Q: What surface does this minibinder cover on holo-[acyl-carrier-protein] synthase from a Clostridiales bacterium?

The target sequence is: MRVGIDAVEIERIEKLYKKEGHNFLNRVFTKKEKEILIELEKVNSKQLYSKIAGKYAVKEAVYKALGDGIPYNRIETLNYNDGKPYVKIYSNDNIEIDKYDINVSITHDKVSAIAIVIIEERG

The 67-residue starting binder is: MRTLAESLLELFERHGRGRGPAESLRALARRAARSPTARIVVRARSPREAELAEGFRQLVEEARREQ

Folding the sequences together gives this model.
Amino acid sequence: MRVGIDAVEIERIEKLYKKEGHNFLNRVFTKKEKEILIELEKVNSKQLYSKIAGKYAVKEAVYKALGDGIPYNRIETLNYNDGKPYVKIYSNDNIEIDKYDINVSITHDKVSAIAIVIIEERG
Amino acid sequence: MRTLAESLLELFERHGRGRGPAESLRALARRAARSPTARIVVRARSPREAELAEGFRQLVEEARREQ
């Protein structure tokens, strides 16, 4: 069992996104994550940077827990219909790596997004 | 005085949408507590992350006592 924790400053995300735009999204996020963030930008841009920071905090926490060079655009955080987050990891061939059982909790304050992940191997 | 565990729970309760994040945090701690031989590896890179990590360790230890 491995636990990763990360806190990401929302202002740092805002500065990065304003500087790089969609190039930042392409480099860091999966296709599904980008689609969610682009749609959010259209309908509720006030929550955009907080949402980006949350997904980024999960990528950082997973990276810390695994200690391996998994690209951030292979670490995907989505939500179930009830809003609960879940995490998937993909290989370079876009095949889901299912040997990990990943559990996550995400919160925000006015300054940061905070993520805690637990990663276990299934066998 | 408030423990680091209580501060972490308050952070997740106060800023989460409803009760979801705090309930998820408690569920994580209970899941970790079910593995008494598992080592919790937390790599904090800042004083804030170190406090969050210690708060989570306290939650896990509390959950272990309740089992």

A: It lies mainly across the target's beta strands, covering hydrophobic residues such as Val3, Ile5, Ile116 and Ile118, with polar and charged residues nearby. All structures and binding outcomes here are a model's predictions, not laboratory measurements.

Q: The starting binder is our working design, against which each step is judged until another replaces it. What does Arg17Leu do, in the loop after its first helix?

A: The variant is less likely to bind, by the model. Arg17 only grazes the target's Gln47, and with leucine the binder cannot be placed reliably, so the contacts offer no explanation.

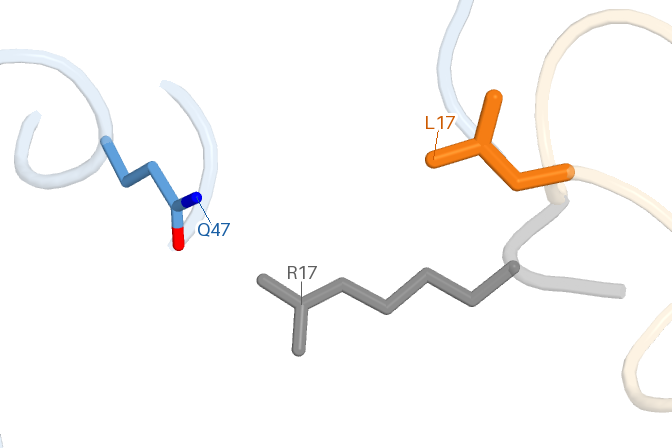
Arg17Leu, overlaid on the earlier pose near target Gln47, with the old side chain gray, the new one orange and the target's residues blue. Dashes in these pictures mark polar contacts in a single prediction; the discussion ignores those that don't recur across predictions.

Q: What about Leu11Tyr, in the first helix?

A: It is predicted to bind more weakly. Leucine rests against the target's Ile114; tyrosine keeps that contact, reaches Thr107 and hydrogen-bonds to Asp109. However, binder Leu8 leaves target Ile116, so the bulkier ring may disturb neighboring packing.

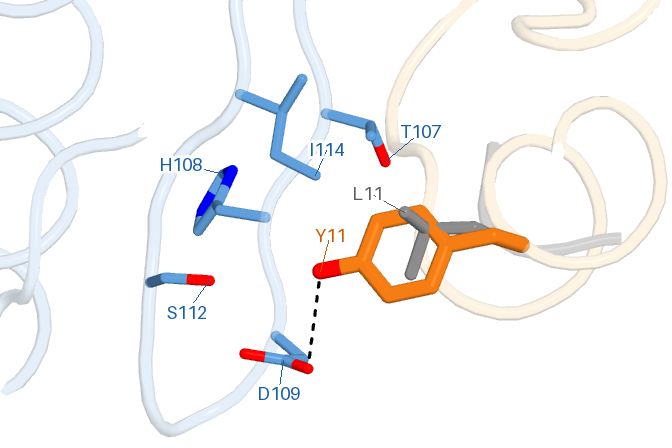
Leu11Tyr beside target Thr107, Asp109 and Ile114.

Q: And Phe12Val in the first helix, together with Phe56Leu in the third?

A: That pair is far less likely to bind, by the model. Phe12 covers the target's Ser105 to Thr107, Ile114 and Ile116, while Phe56 covers its Val3, Ile116 and Ile118. The variant has no dependable placement. Lost hydrophobic bulk is a plausible cause, though neither substitution is isolated.

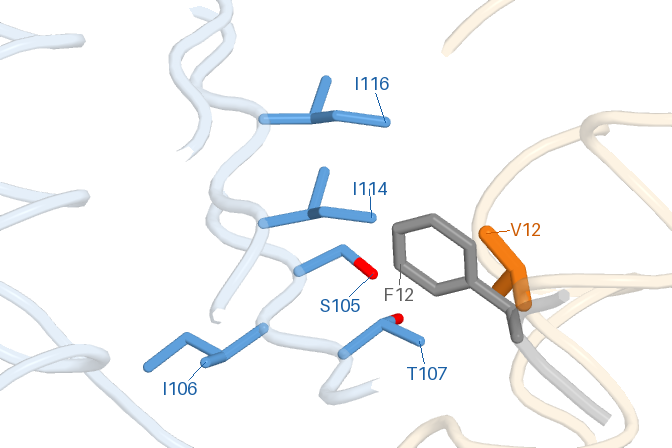
Phe12Val among target Ser105, Ile106, Thr107, Ile114 and Ile116.

Q: Back in the loop, what happens with Arg17Glu?

A: The binder is predicted to bind much more tightly. Where arginine hardly met the target, glutamate forms a salt bridge with its Lys51, hydrogen-bonds to Asn79, pairs backbones with Ile106 and lies against His108. Binder Leu11 and His15 also gain backbone hydrogen bonds to target Thr107, although the first helix loses some hydrophobic contact. The negative charge probably anchors the loop beside the lysine. This becomes the working design.

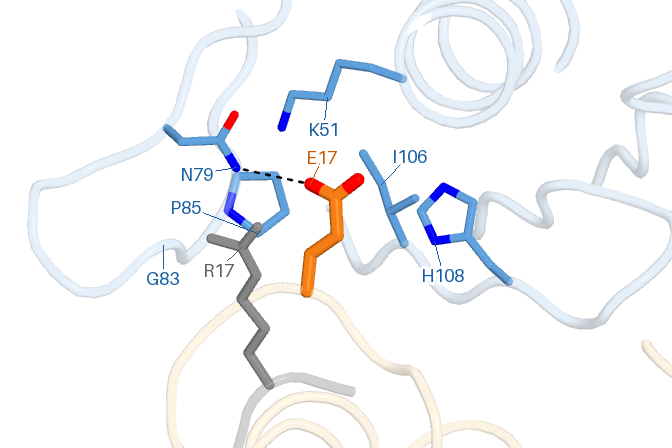
Arg17Glu, with the old binder overlaid on the new pose, near target Lys51, Asn79, Ile106 and His108.

Q: How does Phe12Leu fare on that background?

A: Predicted binding is weaker. The ring spans the target's Ser105, Ile106, Thr107 and Ile116, whereas leucine reaches only Thr107. Being hydrophobic seems insufficient here without the ring's breadth.

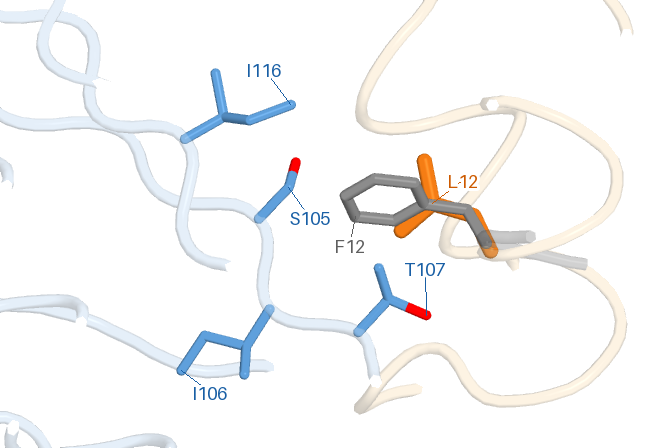
Phe12Leu against target Ser105, Ile106, Thr107 and Ile116.

Q: And a polar side chain there, Phe12Thr?

A: By the model, this too is less likely to bind. Threonine likewise retains only target Thr107, and in both variants binder Leu28 loses target Ile116. That suggests Phe12 also supports the packing around it.

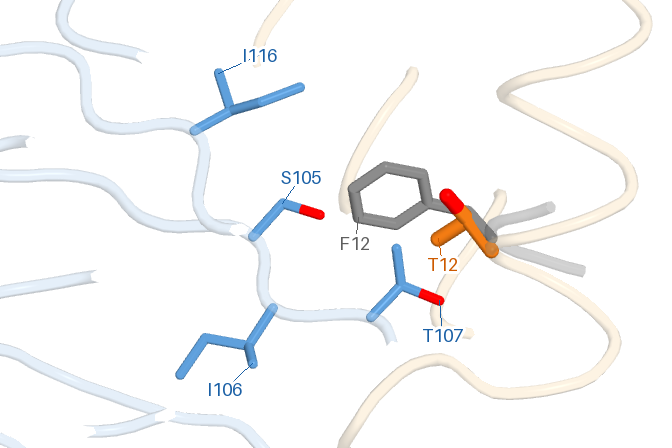
Phe12Thr against target Ser105, Ile106, Thr107 and Ile116.

Q: What if Phe12Leu comes with Leu52Arg, in the third helix?

A: The combination is predicted to bind much more weakly, and no reliable pose emerges. Leu52 normally sits against the target's Ile5 and Ile114, an unwelcoming place for a charge. Since Phe12Leu alone costs less, the arginine probably adds to the damage.

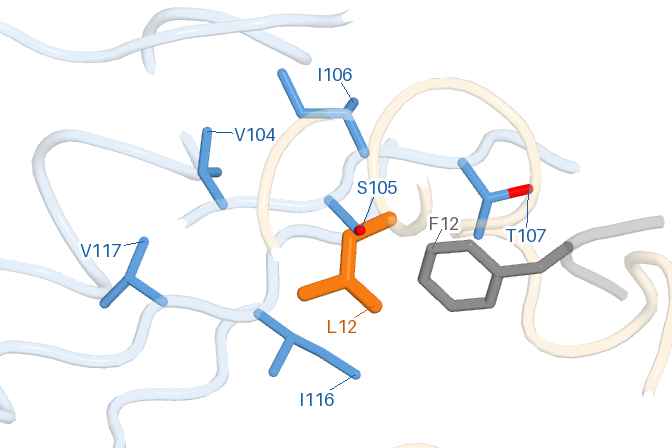
Phe12Leu, overlaid on the earlier pose, near target Ser105, Ile106, Thr107 and Ile116.

Q: This step pairs His15Ile in the first helix with Arg31Leu in the second. What follows?

A: Binding becomes far less likely, by the model. His15 lies against the target's His108 and makes a backbone hydrogen bond to Thr107, while Arg31 forms salt bridges with its Asp101 and Glu120. Leucine cannot supply that charge, but with both changed and the pose uncertain, the blame cannot be divided.

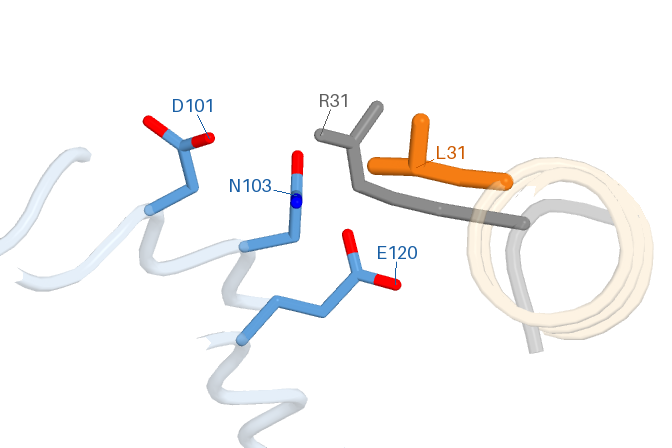
Arg31Leu near target Asp101, Asn103 and Glu120.

Q: What about Ser24Ala in the second helix, with Val41Tyr in the binder's strand?

A: Together they are predicted to bind more tightly. Position 24 only skims the target either way. Val41 also makes little contact in the working design, but tyrosine lies against the target's Arg2, Lys64 and Ala65 and pairs backbones with Val3 and Ile5. Binder Arg39 gains backbone pairing with target Val3, and binder Arg43 a salt bridge with target Asp6. A better-seated strand is the likely reason, though the tyrosine is not tested alone. Both substitutions carry forward.

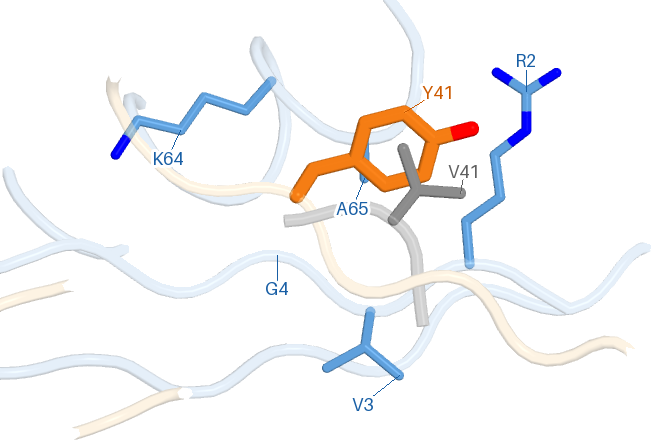
Val41Tyr beside target Arg2, Val3, Lys64 and Ala65.

Q: How do Leu28Trp and Glu49Phe do, in the second and third helices?

A: They make the design much less likely to bind, by the model. Tryptophan touches the same target residues as leucine. Phenylalanine rests on the target's Ala7 but gives up glutamate's hydrogen bond to that backbone and its salt bridge with Lys64. Binder Gly18 and Arg19 also lose backbone bonds to target Gly83 and Asp82. The added bulk apparently fails to repay the lost polar contacts.

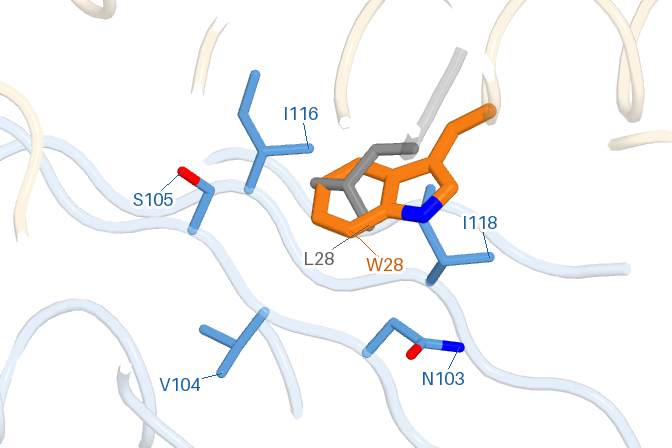
Leu28Trp over target Asn103, Ser105, Ile116 and Ile118.

Q: And Leu8Phe, in the first helix?

A: Much weaker binding is predicted. Leucine just brushes the target's Ile116, and phenylalanine its Ile114, so the local contacts do not explain so large a drop. The effect may be indirect, since binder Leu28 loses target Val104 and Ile116, and binder Arg19 loses target Asp82.

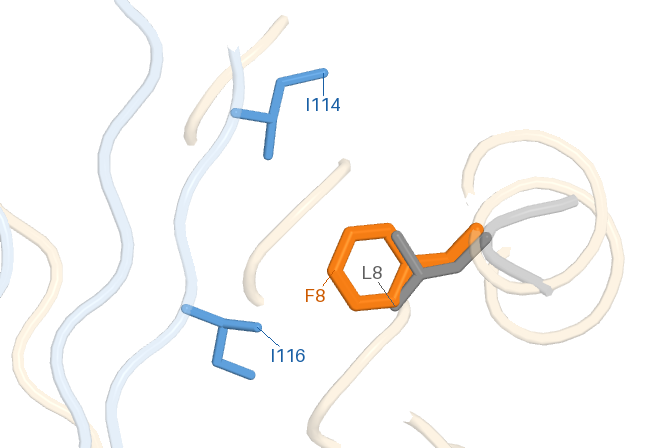
Leu8Phe near target Ile114 and Ile116.

Q: What comes of Leu11Phe with Glu17Asp?

A: This variant is far less likely to bind, by the model. Phenylalanine adds contact with the target's Asp109 but lacks the backbone hydrogen bond to Thr107. Aspartate keeps the backbone pairing with target Ile106 while losing Lys51, Asn79 and His108. Being a carbon shorter than glutamate, it may lack the reach, although either substitution could contribute.

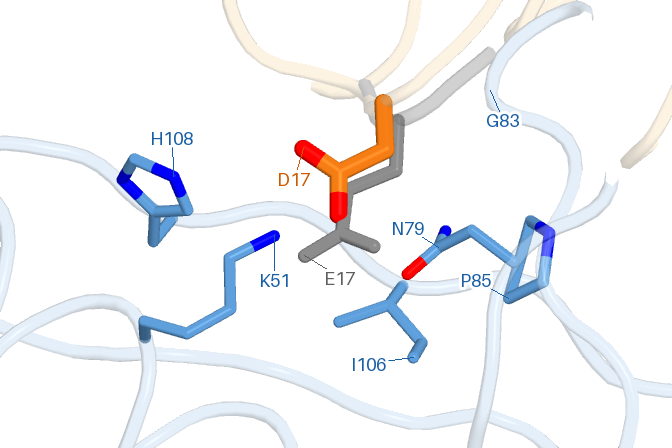
Glu17Asp among target Lys51, Asn79, Ile106 and His108.

Q: What of Arg43Met, in the loop after the strand, plus Leu52Met?

A: The pair is predicted to bind more weakly. Position 43 trades its salt bridge with the target's Asp6 for packing and a backbone hydrogen bond at Lys64. Position 52 keeps target Ile114 but loses Ile5. Those losses may outweigh the relief of removing a positive charge near the target's Arg12 and Lys64.

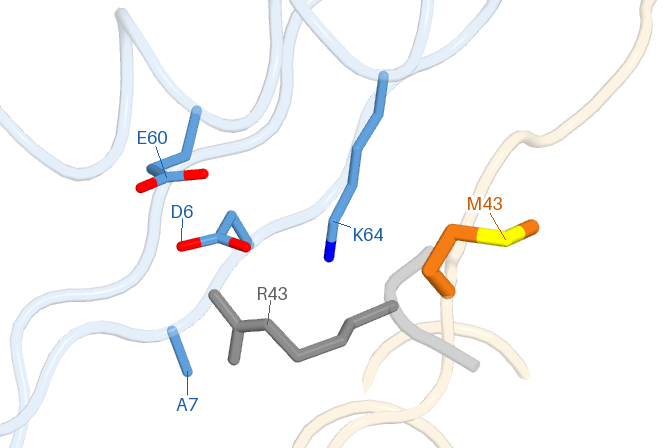
Arg43Met near target Asp6, Glu60 and Lys64.

Q: And Ala38Val in the strand, with Arg48Tyr in the third helix?

A: By the model, this design is more likely to bind. Valine touches the target's Met1, as alanine does. Tyrosine replaces arginine's salt bridge to target Asp109 with a hydrogen bond, drops the bond to Ser112 and adds packing against Ala7 and Ile114. A ring with a polar tip plausibly suits that mixed surface, but the gain belongs to the pair, and both join the working design.

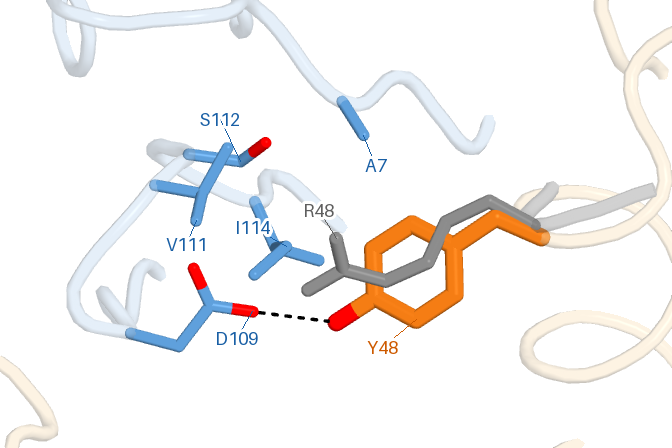
Arg48Tyr beside target Ala7, Asp109, Ser112 and Ile114.

Q: What does Glu17Tyr do alongside Ala53Leu, in the third helix?

A: The result is predicted to bind far more weakly. Leucine gains packing against the target's Ile5. Tyrosine touches target Pro85 and keeps the backbone pairing with Ile106, but forfeits the bonds to Lys51 and Asn79, which is the likelier cost.

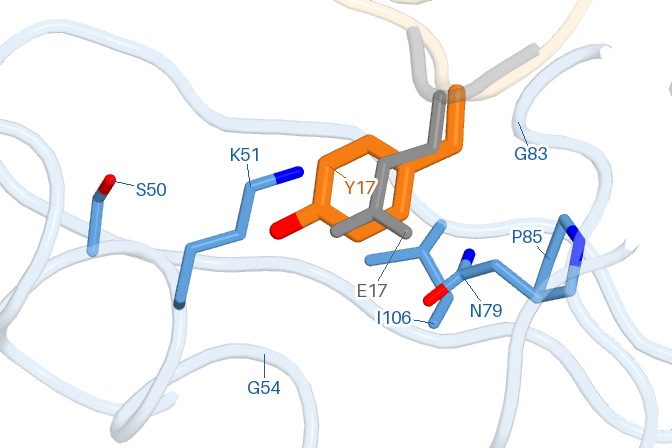
Glu17Tyr among target Lys51, Asn79, Pro85 and Ile106.

Q: How about Val38Met, in the strand?

A: It is about as likely to bind as before, by the model. The side chain's contact moves from the target's Met1 to Val3, while binder Ala32 picks up Met1. This looks like an even trade, and the working design keeps valine.

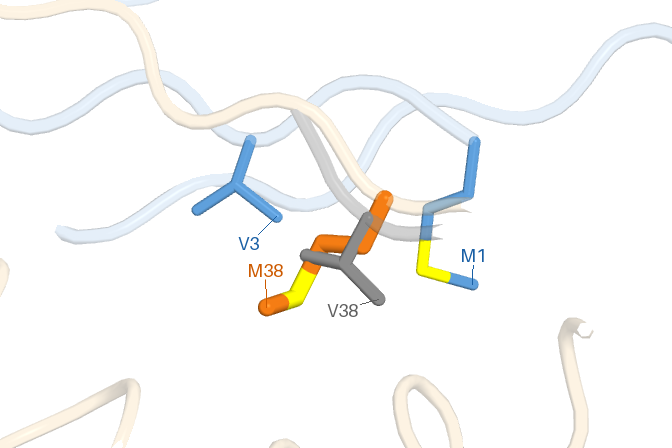
Val38Met beside target Met1 and Val3.

Q: And Glu17Gly by itself?

A: It is predicted to bind more weakly. Glycine holds no lasting contact with the target, so the links to its Lys51, Asn79 and Ile106 disappear. Binder Gly18 and Arg19 lose their backbone bonds too, suggesting that glutamate steadies the surrounding loop.

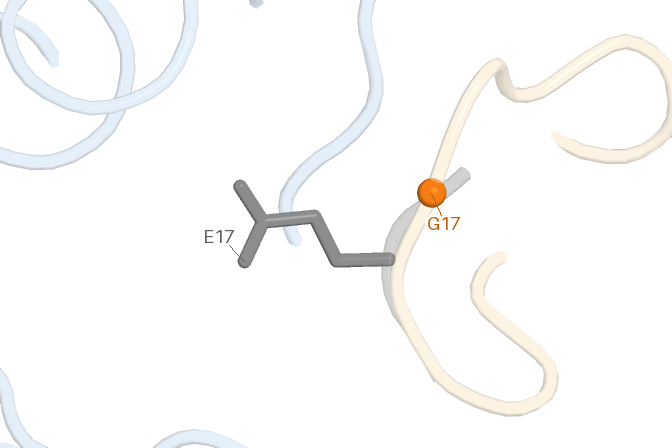
Glu17Gly, with the old binder overlaid on the new pose and no target residue near enough to draw.

Q: What happens with Ala32Leu in the second helix and Tyr41Glu in the strand?

A: The design becomes much less likely to bind, by the model. Leucine gains packing against the target's Met1, Val3 and Ile118. Glutamate, however, merely grazes target Val3, without tyrosine's backbone pairing or its contacts with Arg2, Lys64 and Ala65. Despite those positive neighbors, the site seems to prefer a ring to an acid, though this step cannot separate the substitutions.

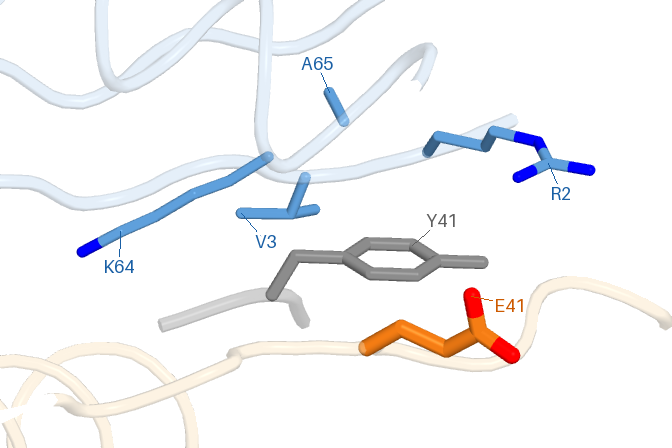
Tyr41Glu near target Arg2, Val3, Lys64 and Ala65.

Q: Which design comes out best overall?

A: The one carrying Arg17Glu, Ser24Ala, Ala38Val, Val41Tyr and Arg48Tyr. It is predicted to bind much more tightly than the start, with a confidently modelled interface.

Its sequence is: MRTLAESLLELFERHGEGRGPAEALRALARRAARSPTVRIYVRARSPYEAELAEGFRQLVEEARREQ

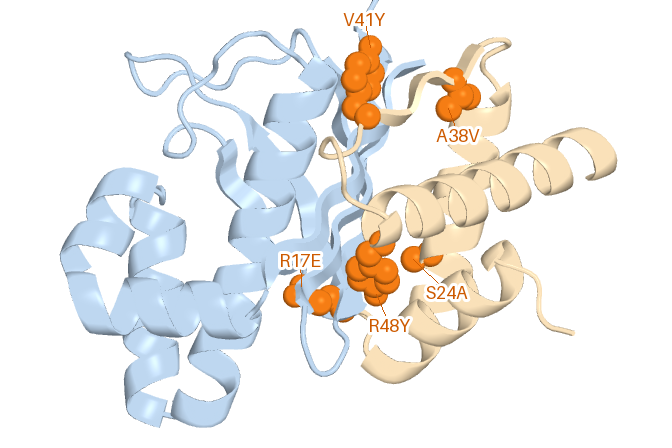
The final complex, with the target pale blue, the binder pale orange and side chains that differ from the start as orange spheres.

Q: So what does this target want from a binder?

A: Most clearly, the predictions favor glutamate at binder position 17, reaching the target's Lys51 and Asn79, and phenylalanine at 12, spanning its Ser105 to Thr107 and Ile116. Single substitutions support both, and also favor leucine over the aromatic replacements at binder positions 8 and 11.

Paired steps give less certain support to tyrosine at binder position 41, where the strands pair, and at 48, beside target Ala7 and Asp109. They also favor keeping the binder's hydrophobic Leu28, Leu52 and Phe56 over the target's isoleucines, and its Arg31, Arg43 and Glu49 opposite complementary charges. Binder position 38 accepts valine or methionine.

The predictions argue against shrinking the central rings, putting charge on the hydrophobic patch, or exchanging salt bridges for purely hydrophobic side chains. A new local contact appears to count for little when the binder's loop or strand loses its backbone bonds to the target.